Changing a nanobody at the surface of a glutaredoxin family protein

A methionine in a loop, flanked by glutamine and glycine, marked this site on the target, a glutaredoxin family protein. The binder was a nanobody of 118 residues. Nothing described here was measured: structures and outcomes alike were computed.

Target sequence: MADKNVTVYSTQTCPYCKMVKEFLKENGVAFKEVDVAADPKEAEALVARTGQMGVPQIDIDGDVVVGFDKDKLKKKLGL

Starting nanobody: EVQLVESGGGLVQPGGSLRLSCAASGYTVSSLNNGWYRQAPGKGREFVAAIWVNGLTLYADSVKGRFTISRDNSKNTVYLQMNSLRAEDTAVYYCAAQDETDPRGFYWGQGTQVTVSS

Co-folded model of the target and the binder:
């Protein structure tokens, strides 16, 4: 497991956000979680960076994967 | 089938205002994330504003304080109120919808032209 800075941007009602978090936990990946509904400033910064208004978005050392894209996540995380 | 139809674009002087409308069908505007993007000639499509399912509104820094996104559930319509318009706001504006259960699935309108020129 690489020492990567992983942040999951999510909402509490988002099914794919839950699936992403379960996937990361199953693979032993530590991550921070940002609830974009609870922190509008963080949500605005994220959308400004990525151009994407949906969740989940997974920031891996500044490189953002949009959606639960298992193949991209495995590749960027070295899994 | 999700459909989005924009209206309200036009020619406006700097400092002026326009209100864009996005009439939605095939879903209720409260059930998906809705937003506005714009594309100026020779540039990529850029984010302007969003209103998420939970009511959270988000804005690009370049429009914050000048533009307001809203929705009217009774009319199934999303609005973009654009005030203090500038030449750099000139673009085709697109209404978008995005399903939280499929974040790769964006639905787009055909666009409405906004031209800010003296």
């Amino acid at each position: 497991m690489a020492d990567k800075n992983v942040t999951v941007y999510s909402t509490q009602t988002c099914p794919y956000c839950k699936m992403v978090k379960e996937f990361l936990k199953e693979n032993g990946v530590a991550f921070k979680e940002v609830d974009v509904a609870a922190d509008p400033k963080e949500a605005e910064a994220l959308v400004a960076r990525t151009g994407q208004m949906g969740v989940p978005q997974i920031d891996i050392d500044g490189d953002v994967v949009v959606g639960f894209d298992k193949d991209k996540l495995k590749k960027k995380l070295g899994l | 089938e999700v459909q989005l139809v924009e209206s309200g674009g036009g020619l406006v002087q700097p400092g002026g205002s326009l209100r864009l409308s996005c009439a939605a069908s095939g879903y209720t505007v409260s059930s998906l994330n809705n937003g506005w993007y714009r594309q100026a000639p020779g540039k990529g499509r850029e984010f302007v504003a969003a209103i998420w399912v939970n009511g959270l509104t988000l804005y690009a820094d370049s429009v914050k304080g000048r533009f307001t996104i809203s929705r009217d559930n009774s009319k199934n319509t999303v609005y973009l109120q654009m005030n203090s318009l500038r030449a750099e706001d000139t673009a085709v504006y697109y209404c978008a919808a995005q399903d939280e259960t499929d974040p790769r699935g964006f639905y787009w309108g055909q666009g409405t032209q906004v031209t800010v020129s003296s």

Numbering ran sequentially along each chain rather than following an antibody scheme. At the start, the binder's Ala50, Trp52 and Phe106 surrounded that methionine, Met53. Binder Leu56 and Leu58 lay against the target helix bearing Pro40, Ala43 and Glu44, while CDR3 reached target Pro15 and Tyr16. Each step changed the binder and was compared with the reference, the best design up to that point.

Step 1. The p.Trp52Arg variant, modelled in complex with the target, was seemingly a far stronger binder. In CDR2, tryptophan had packed against target Val36, Met53 and Val55. Arginine kept only the Val36 packing and the hydrogen bond to the Met53 backbone. However, binder Asn33 now rested on Met53 and bonded to its backbone, and binder Asn54 bonded to the backbone of target Ala37. Removing the bulky ring may have let these neighbours close in, outweighing lost CDR3 packing on target Pro15 and Tyr16. This variant became the reference.

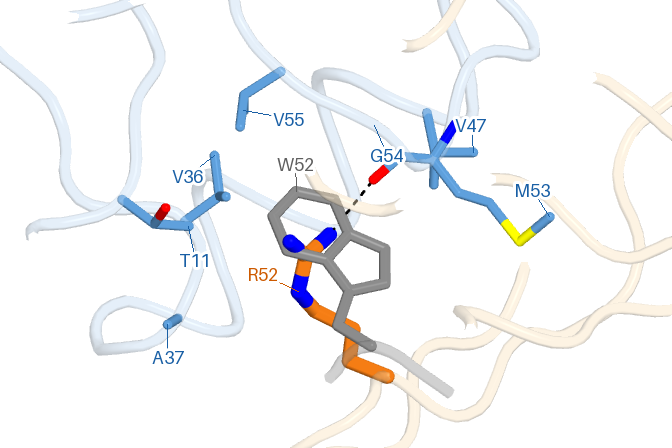
Position 52 in p.Trp52Arg, with the old side chain gray, the new one orange and target residues, including Val36, Met53 and Val55, blue. Only one of the repeated predictions is pictured each time, with dashes for its possible hydrogen bonds; the text goes by what most predictions agree on, which may be fewer bonds.

Step 2. Modelling suggested that, upon p.Ala96Gln and p.Pro103Ile in CDR3, the binder lost affinity. Glutamine, like alanine, only grazed target Met53. Isoleucine kept proline's contacts with target Val55 and Val66 and exchanged Gly67 for Gly54. Elsewhere, binder Asn33 lost its bond to Met53, and Tyr37 and Arg52 lost packing, which suggested a disturbed fit. Neither change was kept.

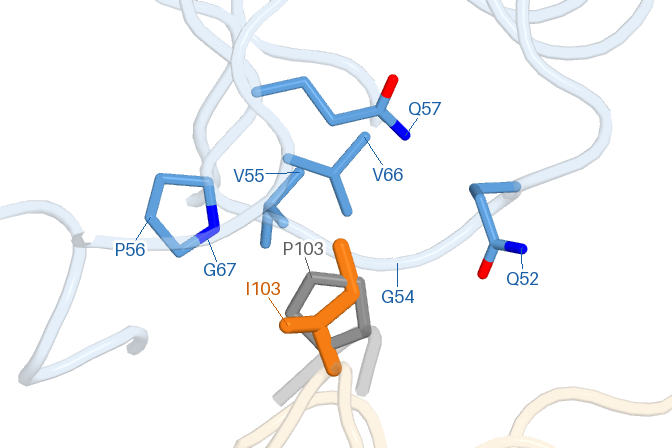
The p.Pro103Ile change beside target Gly54, Val55, Val66 and Gly67.

Step 3. Together, p.Asn33Gly and p.Tyr59Trp were predicted to impair binding greatly. In CDR1, glycine had no side chain to reproduce asparagine's packing and hydrogen bond at target Met53. Position 59 in CDR2 bonded to target Glu44 through its own backbone, which tryptophan did equally well. The contacts thus pointed toward position 33, without isolating it, and the reference stood.

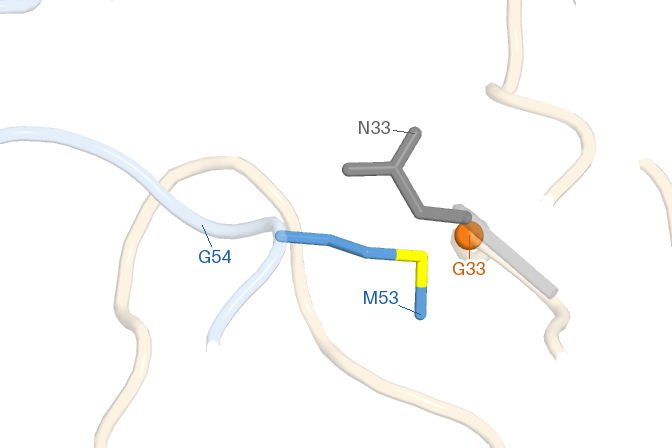
The p.Asn33Gly change next to target Met53 and Gly54.

Step 4. The variant with p.Thr101Asp and p.Pro103Val appeared in the model to be a stronger binder. Aspartate stayed against target Cys14 and added a hydrogen bond to Thr11, whose hydroxyl is a natural partner for a carboxylate. Valine covered target Gly54, Val55 and Val66, where proline had covered Val55, Val66 and Gly67. Binder Arg104 also gained a hydrogen bond to target Tyr16. The added polar contacts plausibly explained the gain, and both CDR3 changes entered the reference.

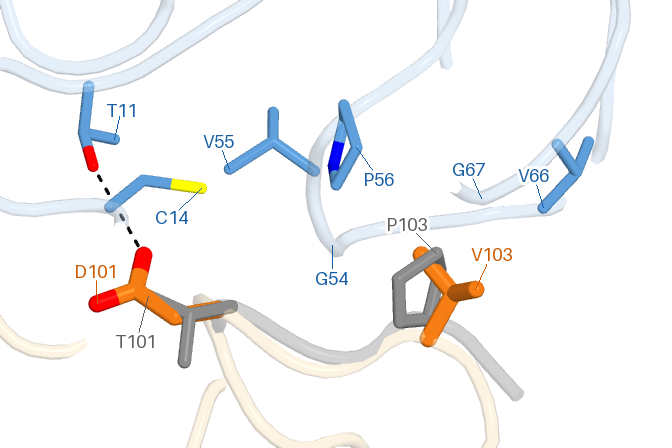
The p.Thr101Asp and p.Pro103Val changes among target Thr11, Cys14, Val55 and Val66.

Step 5. Upon p.Leu56Tyr and p.Ala96Tyr, the modelled binder lost much of its affinity. In CDR2, Leu56 had rested on target Pro40, while Ala96 had sat at the edge of target Met53. The variant could not be placed reliably on the target. Either aromatic ring might have been too large, but no contacts were available to show which. Both changes were dropped.

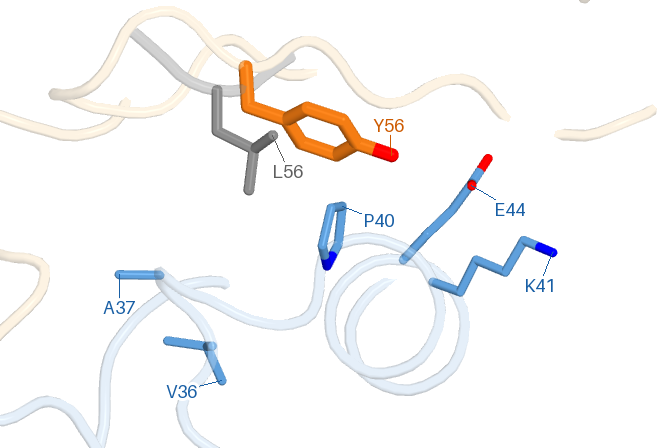
The p.Leu56Tyr change near target Ala37 and Pro40.

Step 6. Combining p.Asn33Thr with p.Phe106Ala probably weakened binding severely, according to the model. Threonine still packed on target Met53 but, being shorter than asparagine, perhaps could not reach its backbone to bond. In CDR3, alanine gave up phenylalanine's contact with target Gln52. Other contacts shifted, including a new bond from binder Asp101 to target Thr13, but evidently did not compensate. The reference was retained.

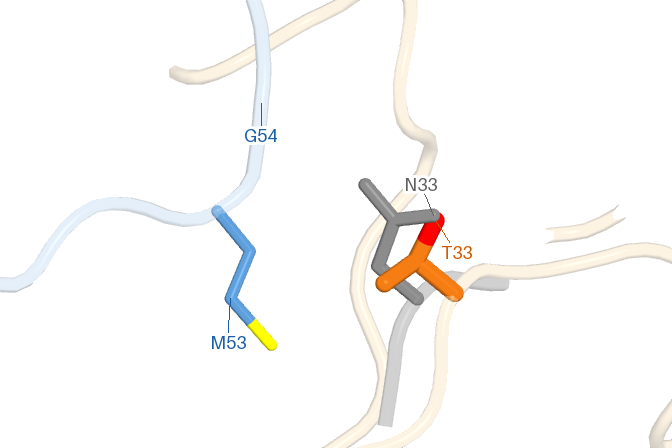
The p.Asn33Thr change alongside target Met53 and Gly54.

Step 7. Modelled with the target, the p.Asn54Ile and p.Asp101Arg variant seemed a much weaker binder. In CDR2, isoleucine touched target Ala37 but had no polar group to bond to its backbone. Arginine remained on target Cys14 without aspartate's bond to Thr11. Each position had kept contact while losing a hydrogen bond, suggesting that packing alone was a poor substitute. The pair was discarded.

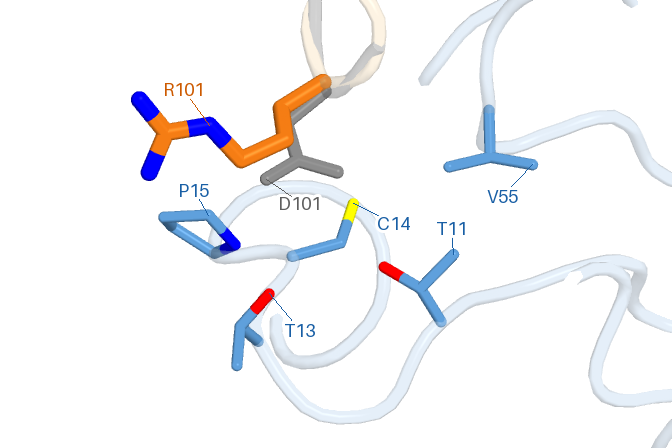
The p.Asp101Arg change near target Thr11, Thr13 and Cys14.

Step 8. Calculations suggested that p.Arg52Asn with p.Gln98Thr cost the binder a great deal of affinity. Gln98 in CDR3 had packed on target Met53 and bonded to Gln52 and the backbones of Met53 and Gly54. Arg52 had held the same loop. No trustworthy arrangement of the complex emerged. Both replacements were polar but shorter, so reach may have mattered. The reference stayed.

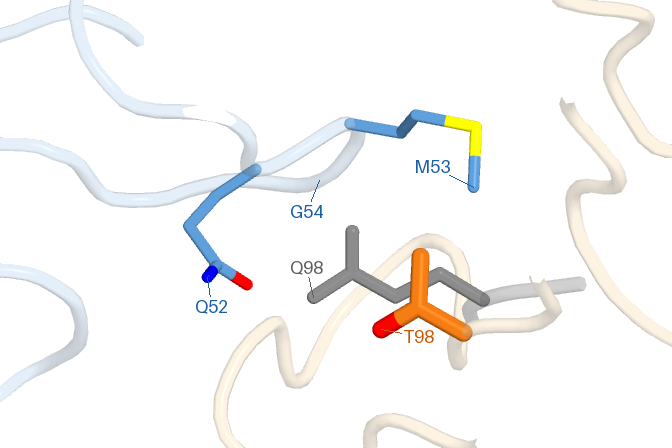
The p.Gln98Thr change facing target Gln52, Met53 and Gly54.

Step 9. The pairing of p.Leu58Lys and p.Ala96Tyr was expected to impair binding sharply. In CDR2, Leu58 had packed against target Ala43 and Glu44. Lysine might have paired with that glutamate, but the variant's position on the target was too uncertain to tell. Since Tyr96 had accompanied the same result in step 5, lysine could not be judged separately. Neither was adopted.

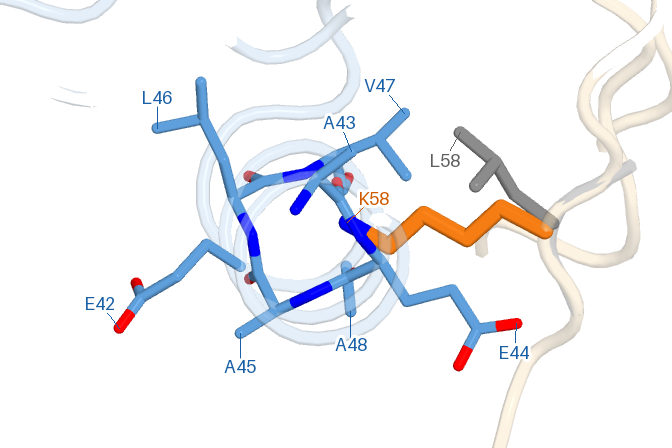
The p.Leu58Lys change near target Ala43, Glu44 and Val47, with the variant superimposed on the earlier design's pose.

Step 10. The variant carrying p.Ala96Trp and p.Asp101Ile was, in the model, apparently a far weaker binder. Isoleucine could not supply aspartate's hydrogen bond to target Thr11, and tryptophan put great bulk where alanine had just brushed target Met53. With no dependable pose, either explanation remained conjecture. The reference was unchanged.

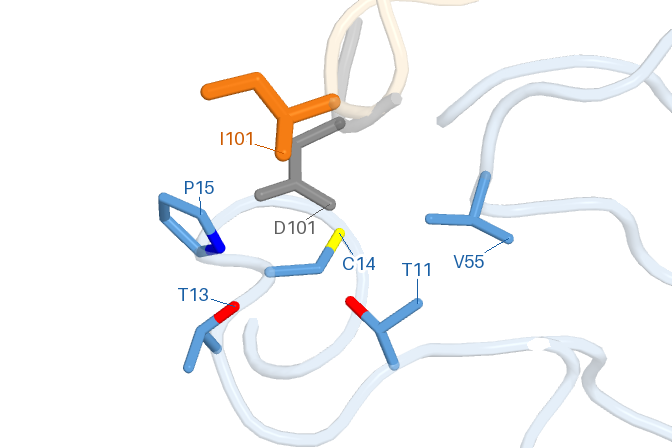
The p.Asp101Ile change beside target Thr11, Cys14 and Pro15.

Step 11. Modelling indicated that, with p.Asn33Ala and p.Arg104Ser, the binder lost affinity. Alanine preserved the packing on target Met53 but not the hydrogen bond. In CDR3, serine was presumably too short to reach target Tyr16 and made no lasting contact. New bonds from binder Asp101 to target Thr13, and between the backbones of binder Asp102 and target Val55, did not offset the losses. Both changes were set aside.

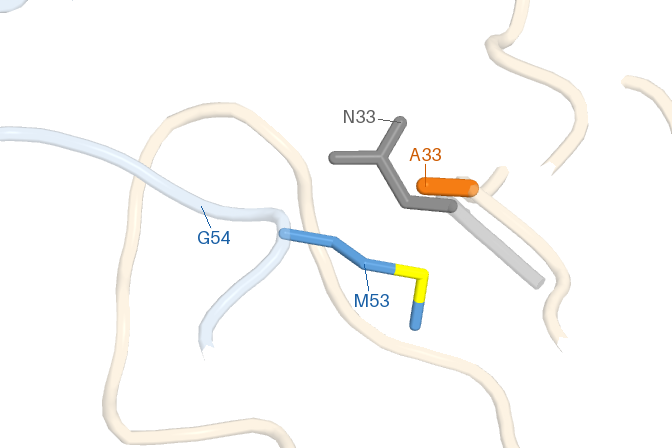
The p.Asn33Ala change against target Met53 and Gly54.

Step 12. Jointly, p.Arg52Leu and p.Val103Pro probably reduced computed affinity. Leucine scarcely reached target Met53, giving up arginine's bond to its backbone and the packing on Val36. The restored proline kept valine's contacts and added target Gly67. Binder Asn54 and Asp101 also lost their bonds to target Ala37 and Thr11, so the disturbance seemed to spread beyond the changed positions. The reference held.

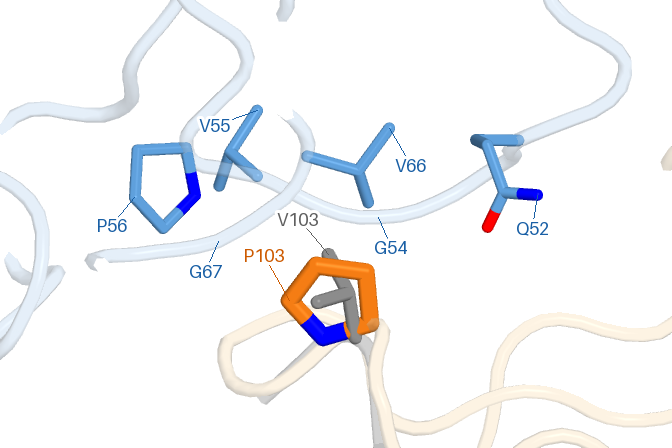
The p.Val103Pro change near target Gly54, Val55, Val66 and Gly67.

Step 13. The p.Leu58Phe and p.Ala96Glu variant was modelled as a much weaker binder and was not kept. Its placement was uncertain, leaving nothing to compare with leucine's packing on target Ala43 and Glu44 or alanine's light touch on Met53. Every larger residue tried at position 96 had accompanied a predicted loss. That hinted at limited room, although each had come with a second change.

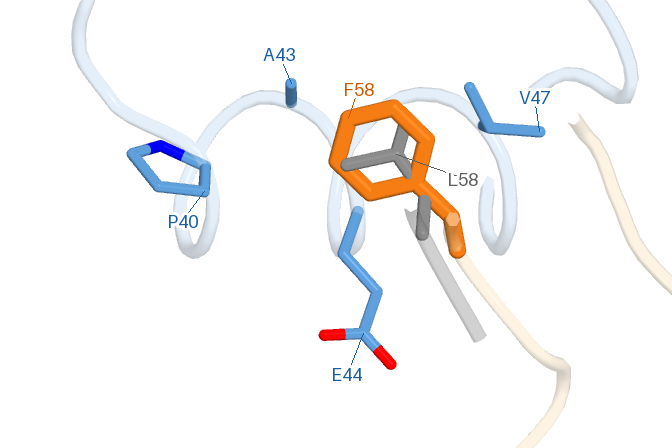
The p.Leu58Phe change by target Pro40, Ala43 and Glu44.

Step 14. Upon p.Asn54Pro and p.Leu58Ile, predicted affinity fell steeply. Proline, unable to donate a hydrogen bond, lost asparagine's link to the backbone of target Ala37 and made no stable contact. Isoleucine kept leucine's packing on target Ala43 and Glu44 and added Val47. As in step 7, the missing Ala37 bond was a plausible contributor. The reference remained in place.

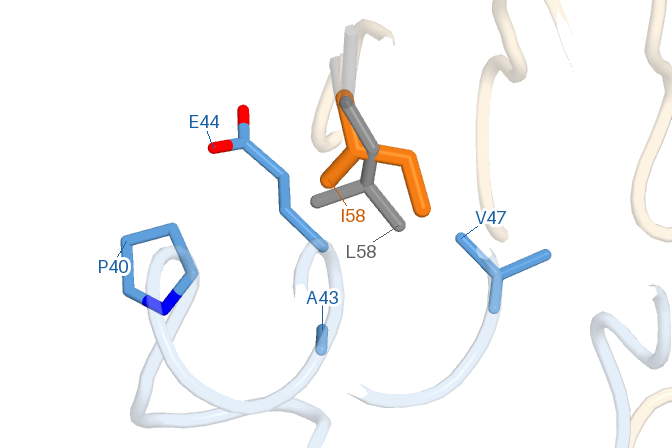
The p.Leu58Ile change against target Ala43, Glu44 and Val47.

Step 15. In CDR2, p.Ala50Ile with p.Leu58Phe was predicted to impair binding heavily. Isoleucine packed on target Met53 as alanine had, and phenylalanine added target Pro40 to Ala43 and Glu44. Binder Asp101 even gained a bond to target Thr13. The contacts did not explain the result, though crowding by the larger side chains was possible. Neither change was carried forward.

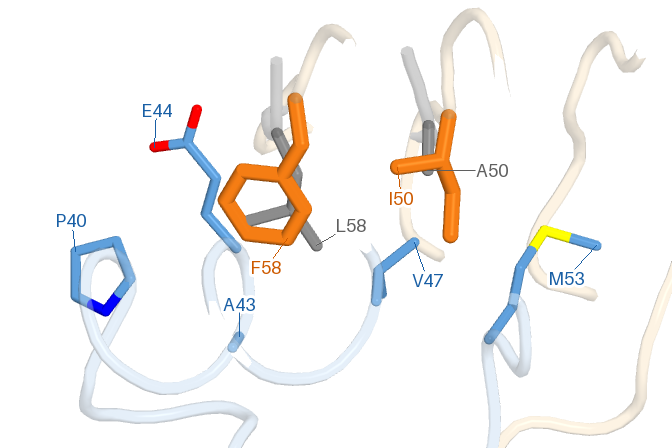
The p.Ala50Ile and p.Leu58Phe changes around target Met53, Pro40, Ala43 and Glu44.

Step 16. The variant with p.Asn33Ala alone, modelled on the target, was seemingly a weaker binder. Alanine again touched target Met53 without bonding to its backbone, while binder Arg52 and Glu100 lost their packing on target Val36 and Thr11. This isolated the value of Asn33, which was kept. Glycine, threonine and alanine had all lacked its hydrogen bond, making the amide the likely asset.

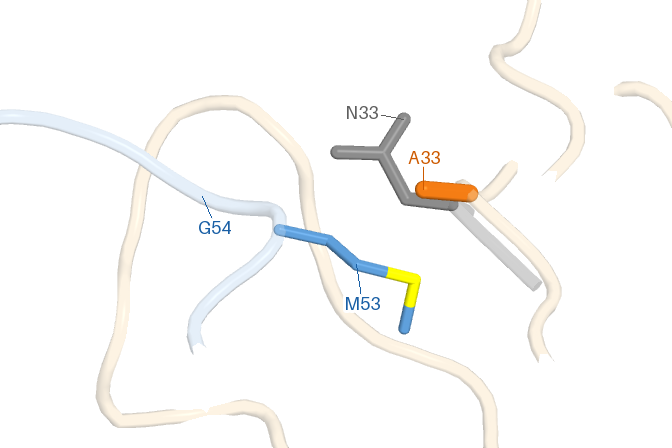
The single p.Asn33Ala change beside target Met53 and Gly54.

Step 17. Modelling suggested that, upon p.Arg104Gly, the binder lost affinity. The hydrogen bond to target Tyr16 disappeared, as it had with serine, and binder Gln98 no longer packed on target Met53. A long hydrogen-bonding side chain therefore seemed useful here, though glycine may also have loosened CDR3. Arg104 stayed.

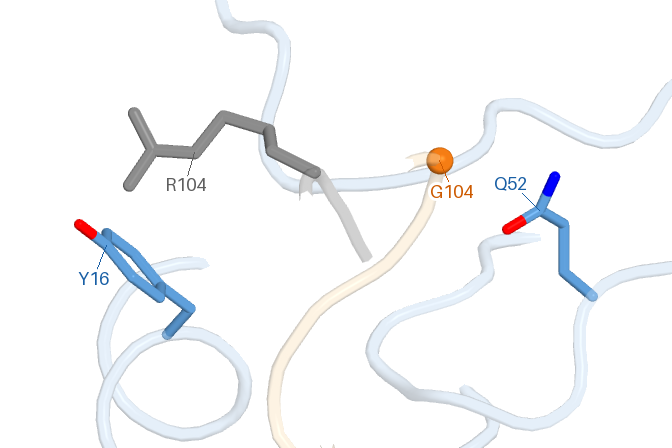
The p.Arg104Gly change near target Tyr16 and Gln52.

Step 18. The combination of p.Leu58Ile and p.Phe106Tyr probably impaired modelled binding greatly. Isoleucine kept leucine's contacts with target Ala43 and Glu44. Tyrosine retained the packing on target Gln52, extended it to Met53 and bonded to the backbones of Gly51 and Met53. Meanwhile, binder Gln98 lost its bonds to Gln52 and Met53. The new hydroxyl may have competed with Gln98, although Ile58, also present in step 14, could have contributed. Both changes were dropped.

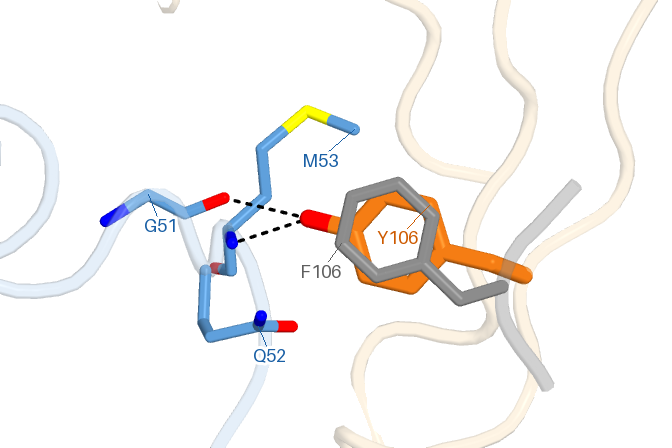
The p.Phe106Tyr change facing target Gly51, Gln52 and Met53.

Step 19. The variant with p.Leu56Met and p.Gly105His was seemingly a stronger binder in the modelled complex. Leucine had packed only on target Pro40, whereas the longer, flexible methionine also covered Ala37 and Ala38, a shallow nonpolar patch. In CDR3, neither glycine nor histidine made persistent contact with the target. Methionine offered the visible explanation, but an indirect effect of histidine could not be excluded. Both changes were kept.

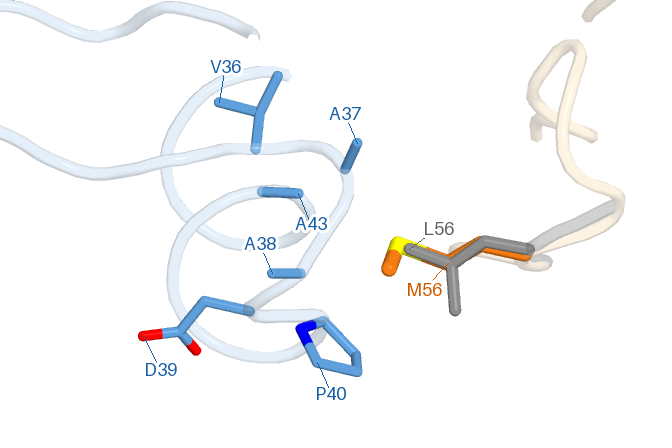
The p.Leu56Met change over target Ala37, Ala38 and Pro40.

That variant was the best design overall, combining p.Trp52Arg, p.Leu56Met, p.Thr101Asp, p.Pro103Val and p.Gly105His. It was predicted to bind far better than the starting nanobody, and its interface was modelled with confidence.

Final nanobody: EVQLVESGGGLVQPGGSLRLSCAASGYTVSSLNNGWYRQAPGKGREFVAAIRVNGMTLYADSVKGRFTISRDNSKNTVYLQMNSLRAEDTAVYYCAAQDEDDVRHFYWGQGTQVTVSS

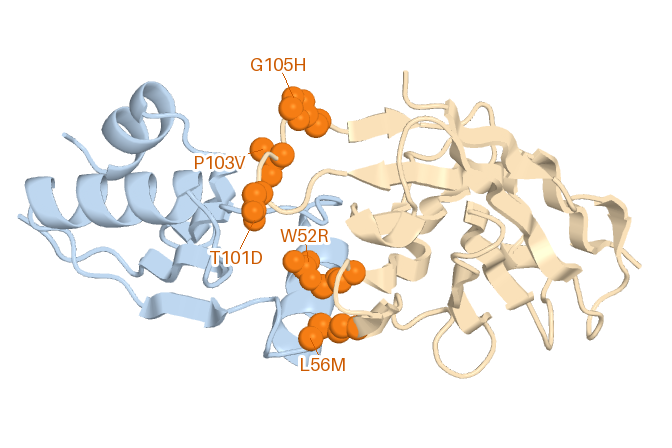
The whole final complex, with the target pale blue, the binder pale orange and side chains differing from the start shown as orange spheres.

Above all, the predictions favoured polar side chains able to reach the backbone of the target's Met53 loop. Binder Asn33, Arg52 and Gln98 supplied those hydrogen bonds, while Ala50 and Phe106 packed against the methionine and framework Tyr37 bonded to target Gly51. Further out, they favoured an amide at binder position 54 for target Ala37, a carboxylate at 101 for target Thr11 and a long donor at 104 for target Tyr16. Single changes supported Arg52, Asn33 and Arg104, whereas the other preferences rested on paired changes or contacts alone.

Nonpolar patches were best served by moderate side chains: binder Met56 over target Ala37, Ala38 and Pro40, Leu58 on the helix at target Ala43 and Glu44, and Val103 on target Val55 and Val66. Framework Lys64 formed a salt bridge with target Glu44, near which binder Asp61 left an untested like-charge contact.

The predictions argued against shortening the hydrogen-bonding residues or making them nonpolar and, less directly, against enlarging Ala50 or Ala96 or replacing Leu58. Extra contacts did not reliably help, and the favoured designs were those that preserved the bonds around target Met53.